Editing a nanobody against Salmonella exodeoxyribonuclease VIII

The starting design is a 121-residue nanobody: EVQLVESGGGVVQPGGSLRLSCAASGFTVSEYYMSWVRQAPGKGPEWVSSIYGIQGLTLYADSVKGRFTISRDNSKNTLYLQMNSLRPEDTALYYCARDPSFRGDGDYRYSSQGTLVTVSS

Its target is exodeoxyribonuclease VIII from Salmonella enterica, possibly just one domain of it: MDTEKTKSLDTGTAFHCRVLEPEEFSKRFIIAPEFNRRTSAGKEEEKTFLEECARTGITVLTAEEGRKIEFMYQSVMALTECIAGEVDQ

The predicted pose of the binder on its target:
Amino acid sequence: MDTEKTKSLDTGTAFHCRVLEPEEFSKRFIIAPEFNRRTSAGKEEEKTFLEECARTGITVLTAEEGRKIEFMYQSVMALTECIAGEVDQ
Amino acid sequence: EVQLVESGGGVVQPGGSLRLSCAASGFTVSEYYMSWVRQAPGKGPEWVSSIYGIQGLTLYADSVKGRFTISRDNSKNTLYLQMNSLRPEDTALYYCARDPSFRGDGDYRYSSQGTLVTVSS
């Protein structure tokens, strides 16, 4: 269904950074909250968030991208804990 | 049990300062999008300021930029709002709110009761 390649490359780069360089991930990426565009307050909040991220050079990930990355990260960590637990026994 | 307890409100003259505190329990403030929101009598909620992420990215509504400073102390799990150069139009009930990590729909599901700030001449 999804054949677009651009989103996959961004998510993969962010995921590798999350796993391999977690401190660098925290510096380079931010996961946007889902803003309420139905209110003037929510629109101002979103605009301010995006302007500040652009000013500081932080890469913005959507909330959906963030959930996907976190799910993949937790899956890797759960497997690692299972392997480590067997070694300790 | 998530709990947010705010303090620091009161009555102050125009040009004065107040510092609001919001002590959190049941979660770690640095893991969430944390906000100050205010509501003037007879009006809807108005977003004031937020702090987000490990980096501590800070955001301000235009109406308060340059006058208000949001901060947090992770060792005390507490959110702050330093309010300087207060004006009568800043009079409102102020409360702190936690948004879930990946939700930004304006639903501040866990919010404090609020503390009244009155700026009067």

Every binding outcome here is computed from predicted structures, and nothing is measured. Numbering is sequential along each chain, not by an antibody scheme.

In the starting pose, the binder's Y33 (CDR1) rests on target P33, and framework W47 lies along target A41, E44, E45 and T48. In CDR2, Y52 covers target I30, P33 and F49, Q55 hydrogen-bonds to the backbone of target S26, and L57 and L59 meet the helix around target E52. F102 (CDR3) touches target I31.

Trial 1 makes Y33->A and Q55->M in the binder. The variant's predicted affinity decreases sharply. No reliable pose emerges. Alanine removes the ring against target P33 and methionine removes the amide at target S26, but their effects cannot be separated.

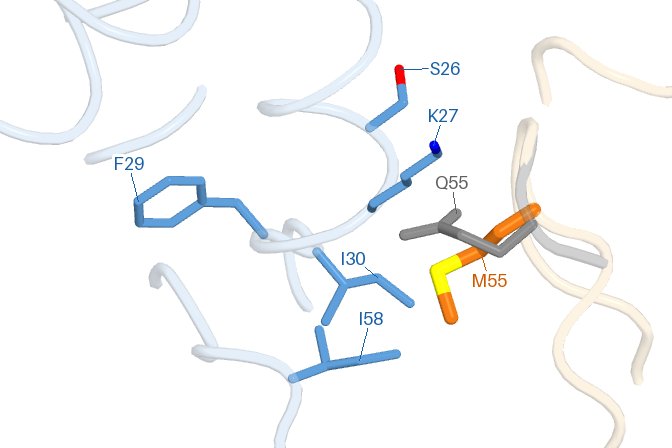
Q55->M overlaid on the earlier pose, with the old side chain gray, the new orange, and target residues including S26 and K27 blue. Only one of the repeated predictions is pictured each time, with dashes for its possible hydrogen bonds; the discussion ignores those that don't recur across predictions.

Trial 2 makes Q55->T. Next to the running best, still the starting design, this variant is predicted to bind far worse. Its placement is uncertain. Threonine's short, branched side chain may fit poorly where glutamine reaches target S26.

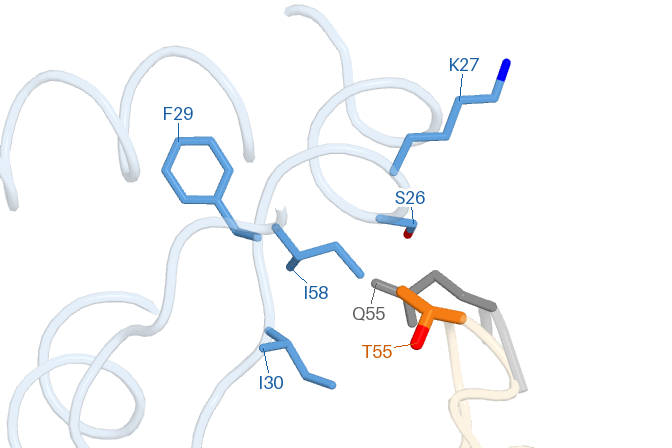
Q55->T on the earlier pose, near target S26 and K27.

Trial 3 makes Q55->N. The binder bearing it is modelled to stick about as well as the running best, which stays. Asparagine only grazes target S26 and I58, suggesting that glutamine's hydrogen bond is dispensable here.

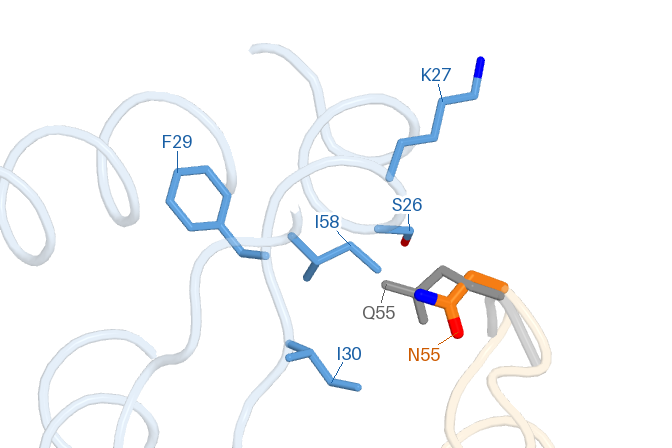
Q55->N near target S26 and I58.

Trial 4 makes L57->Y and L59->Y. With these edits, the binder is expected to grip much more loosely. Both leucines touch target E52, and L59 also meets target T48 and F49. The tyrosines yield no dependable pose, perhaps because two large rings crowd this helix.

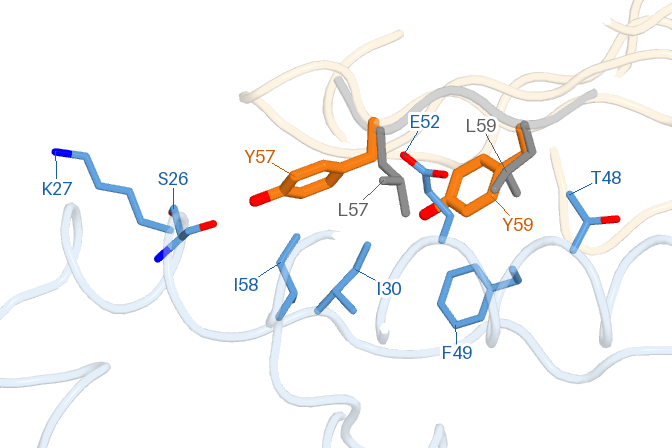
L57->Y and L59->Y on the earlier pose, near target T48, F49 and E52.

Trial 5 makes Y52->W and F102->Q. Predicted affinity stays roughly put, and neither edit is kept. The pose shifts: W52 retains target I30 but trades target P33 and F49 for I58, while position 102 moves from target I31 to I30. New contacts from binder Y33 to target F49 and binder D62 to target E44 may compensate.

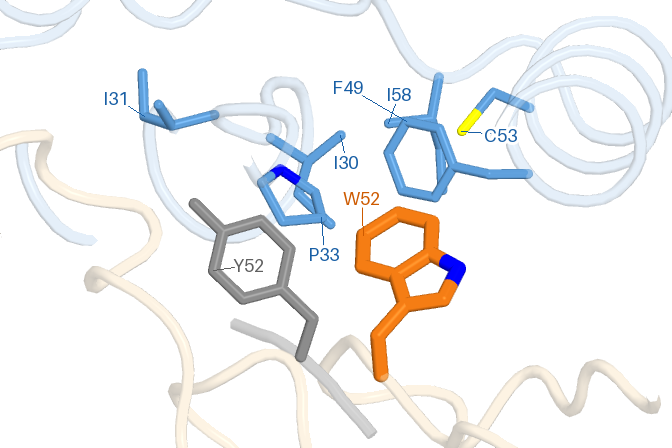
Y52->W near target I30, P33, F49 and I58.

Trial 6 makes L59->E. The variant is computed to be strongly affinity-lowering. It cannot be placed reliably. Leucine lies against target T48, F49 and E52, so glutamate plausibly both spoils a hydrophobic contact and repels the neighbouring acid.

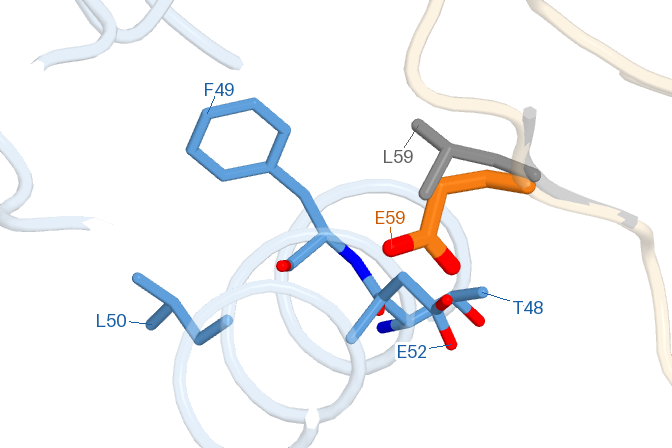
L59->E on the earlier pose, near target T48, F49 and E52.

Trial 7 makes I54->T and Q55->L in CDR2. The variant's modelled affinity falls steeply. Originally I54 brushes target S26 and Q55 hydrogen-bonds there. Without a trustworthy new pose, the contacts cannot say which edit is responsible.

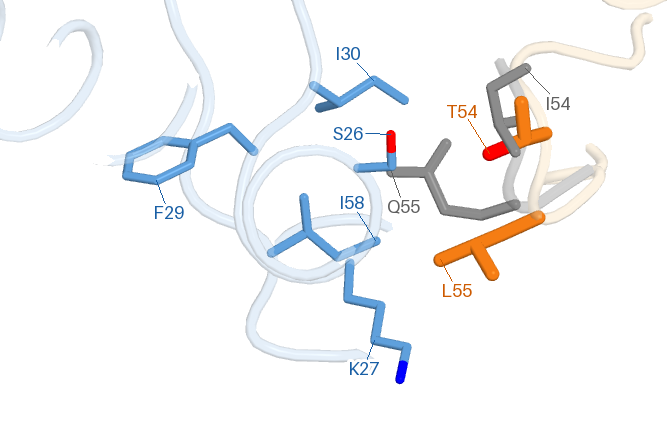
I54->T and Q55->L on the earlier pose, near target S26 and K27.

Trial 8 makes Y52->F and I54->N. Next to the running best, the variant is predicted to bind worse. The ring facing target I30, P33 and F49 loses its hydroxyl, and position 54 turns polar beside target S26. The resulting pose is too uncertain to explain the loss.

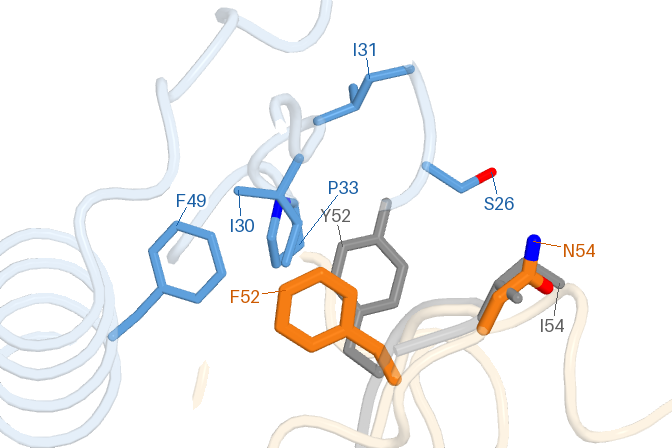
Y52->F and I54->N on the earlier pose, near target S26, I30 and F49.

Trial 9 makes Y52->V. This binder is predicted to stick better, and becomes the running best. Valine keeps target I30 but gives up target P33 and F49, while binder Y33 gains contact with that phenylalanine. The smaller side chain may let Y33 settle closer.

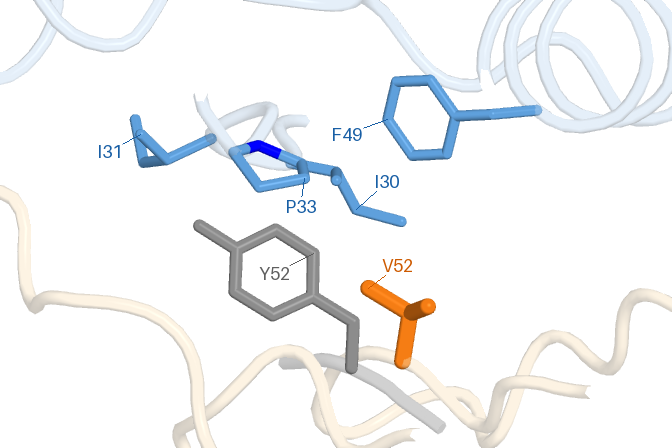
Y52->V near target I30, P33 and F49.

Trial 10 makes I54->F and Q55->F. Once both are made, the expected grip is looser than that of the running best. Position 54, now against target K27, adds target S26, while position 55 still only skims that lysine. Binder Y33 loses its packing against target E45, and binder R103 approaches the like charge of target R18. Either could contribute.

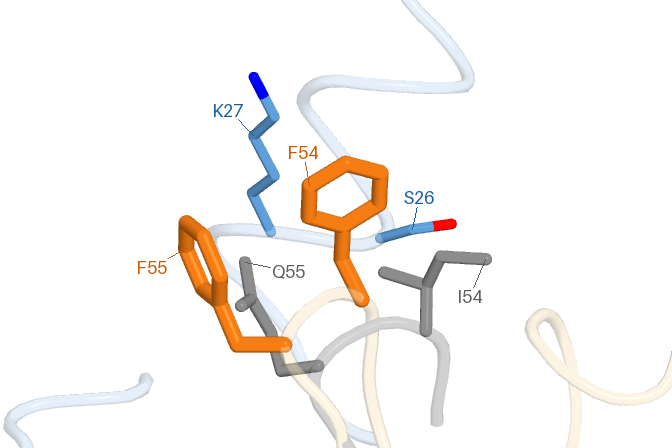
I54->F and Q55->F near target S26 and K27.

Trial 11 makes Y33->V and S35->N in CDR1. Affinity is predicted to drop a long way. No clear pose results. Y33 packs against target P33, E45 and F49 and hydrogen-bonds to the glutamate, which binder S35 scarcely reaches. Losing tyrosine seems the likelier cause, though it is not isolated.

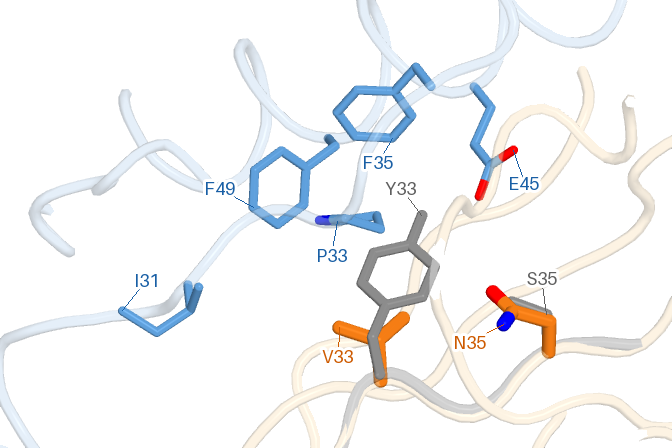
Y33->V and S35->N on the earlier pose, near target P33, E45 and F49.

Trial 12 makes Q55->F alone. The prediction marks it as strongly affinity-lowering. The variant has no settled pose, and glutamine's faint contact with target K27 does not explain so large a loss.

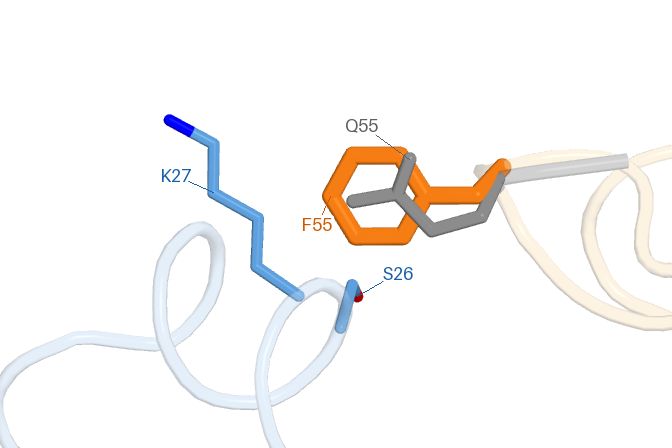
Q55->F near target S26 and K27.

Trial 13 makes S35->K and I54->F. The variant's predicted affinity increases, and both edits carry forward. Lysine's long, positive side chain forms a salt bridge with target E45, which serine hardly reaches. Position 54 moves from target K27 to S26, and binder F102 gains target A63 and R67. The bridge is an appealing explanation, but neither edit is tested alone.

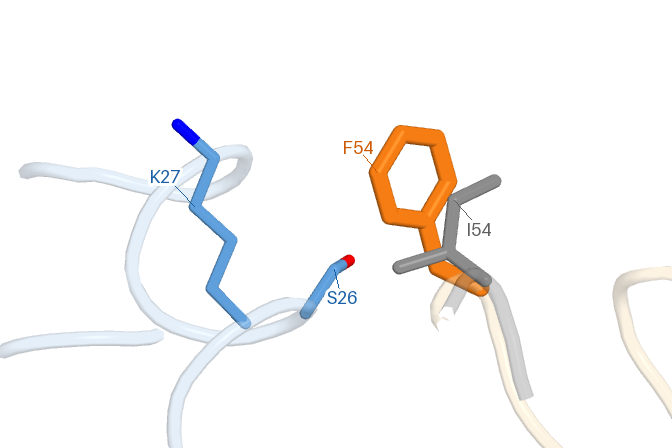
I54->F near target S26 and K27.

Trial 14 makes L59->F and F102->H. Compared with the new running best, the variant is modelled to bind worse. F59 retains target T48, F49 and E52. H102 keeps target I31 but exchanges target A63 and R67 for G66, so the smaller, more polar ring may cover that helix less well.

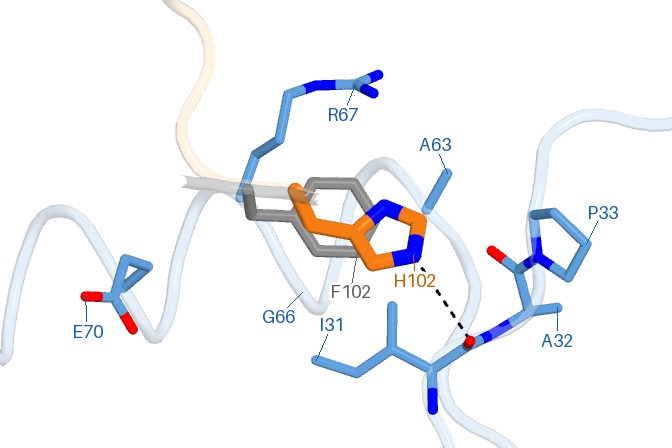
F102->H near target I31, A63, G66 and R67.

Trial 15 makes V29->I in CDR1. The binder bearing it is expected to stick about as well as the running best, and the edit is set aside. Neither side chain makes lasting contact with the target.

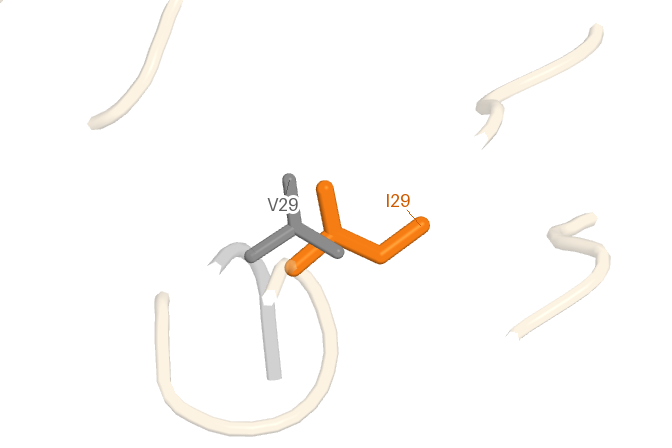
V29->I, with no target residue close enough to draw.

Trial 16 makes Y33->V and, in CDR2, S50->K. The computed grip becomes far looser. No credible pose is found. Valine cannot reproduce tyrosine's spread over target P33, F35, E45 and F49, or its hydrogen bond. S50 only brushes target E45, and lysine there might crowd binder K35.

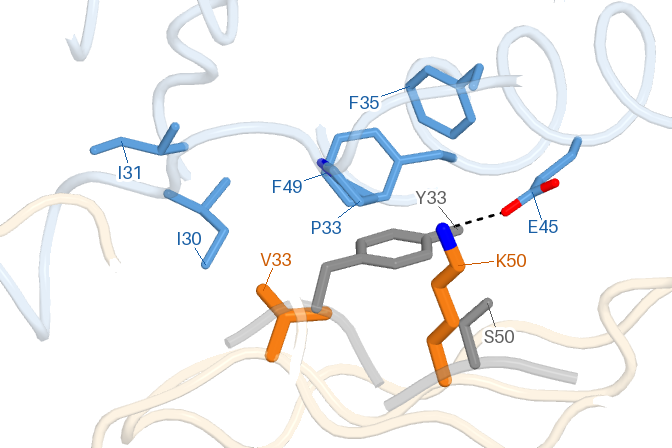
Y33->V and S50->K near target P33, F35, E45 and F49.

Trial 17 makes V52->M and L59->F. Affinity is predicted to hold about steady, so the running best stands. M52 keeps target I30, and F59 adds target C53. Binder L57 trades target E52 for I58, and binder F102 trades target A63 for E70. These gains and losses may cancel.

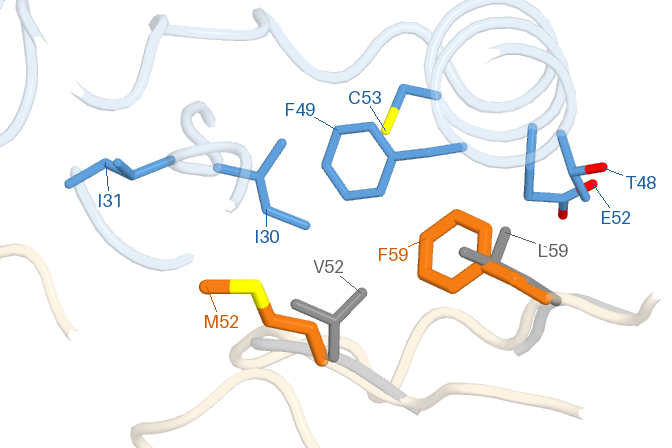
V52->M and L59->F near target I30, F49 and C53.

Trial 18 makes V52->L and F102->L. The pair is modelled as affinity-lowering. L52 adds target F49, while L102 keeps only target I31. Binder Y33 leaves target E45 and F49 for I31, and binder S50 takes up a hydrogen bond to the glutamate. Displacing Y33 or losing the ring at 102 could account for the decline.

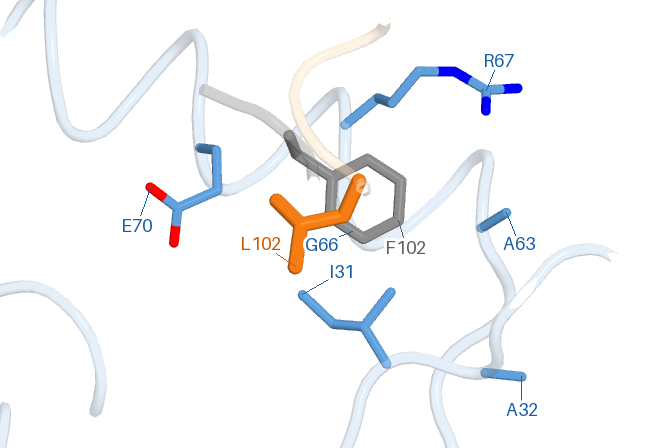
F102->L near target I31, A63 and R67.

Trial 19 makes V29->I and Q55->F. The variant's predicted affinity increases, and both edits are kept. I29 still has no steady target contact. F55 lies against target K27, giving up target I58 and the hydrogen bonds to the backbone of target S26 and K27. These contacts do not explain the gain. Since V29->I alone changes little and Q55->F fares poorly in an earlier design, the ring's value appears to depend on the surrounding sequence.

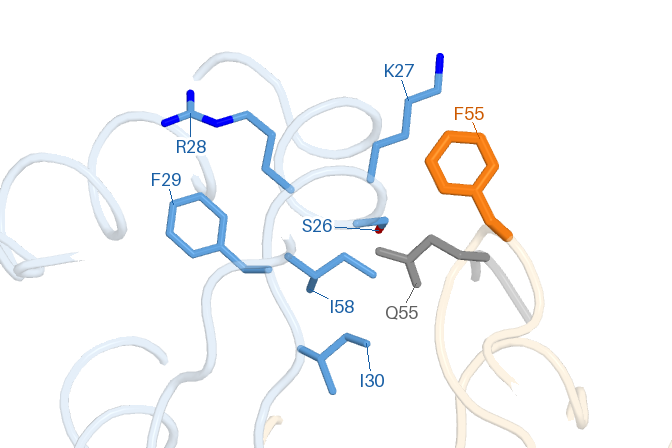
Q55->F near target S26, K27 and I58.

The overall best carries V29->I, S35->K, Y52->V, I54->F and Q55->F. It is predicted to bind far better than the start, with moderate confidence in its interface. Its sequence is: EVQLVESGGGVVQPGGSLRLSCAASGFTISEYYMKWVRQAPGKGPEWVSSIVGFFGLTLYADSVKGRFTISRDNSKNTLYLQMNSLRPEDTALYYCARDPSFRGDGDYRYSSQGTLVTVSS

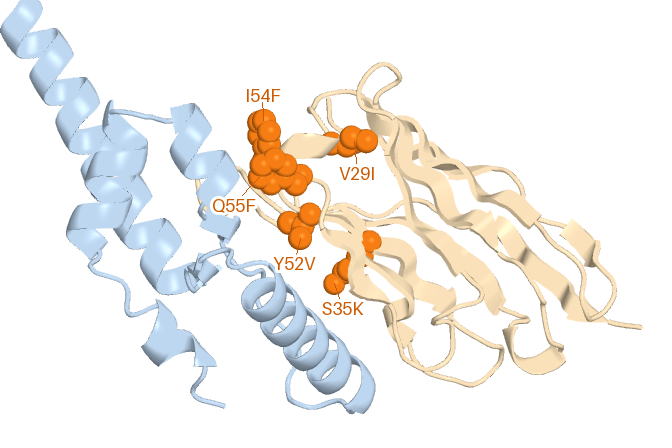
The whole final complex, target pale blue and binder pale orange, with side chains that differ from the start as orange spheres.

For this target, the predictions favor hydrophobic packing around a polar anchor at target E45. Binder Y33 hydrogen-bonds to that glutamate while covering target P33 and F49, and binder K35 supplies the opposite charge. W47, never edited, lines the same helix with L57 and L59. Compact valine suits position 52 against target I30, although some larger residues are tolerated in paired edits. Phenylalanine at 102 spans target I31, A63 and R67. Phenylalanines at 54 and 55 cover target S26 and K27, but F55 is favored only alongside I29, K35 and F54.

The predictions argue against an acid at binder position 59 and threonine at 55. On the less direct evidence of paired edits, they also disfavor small side chains at 33, tyrosines at both 57 and 59, and histidine or leucine at 102.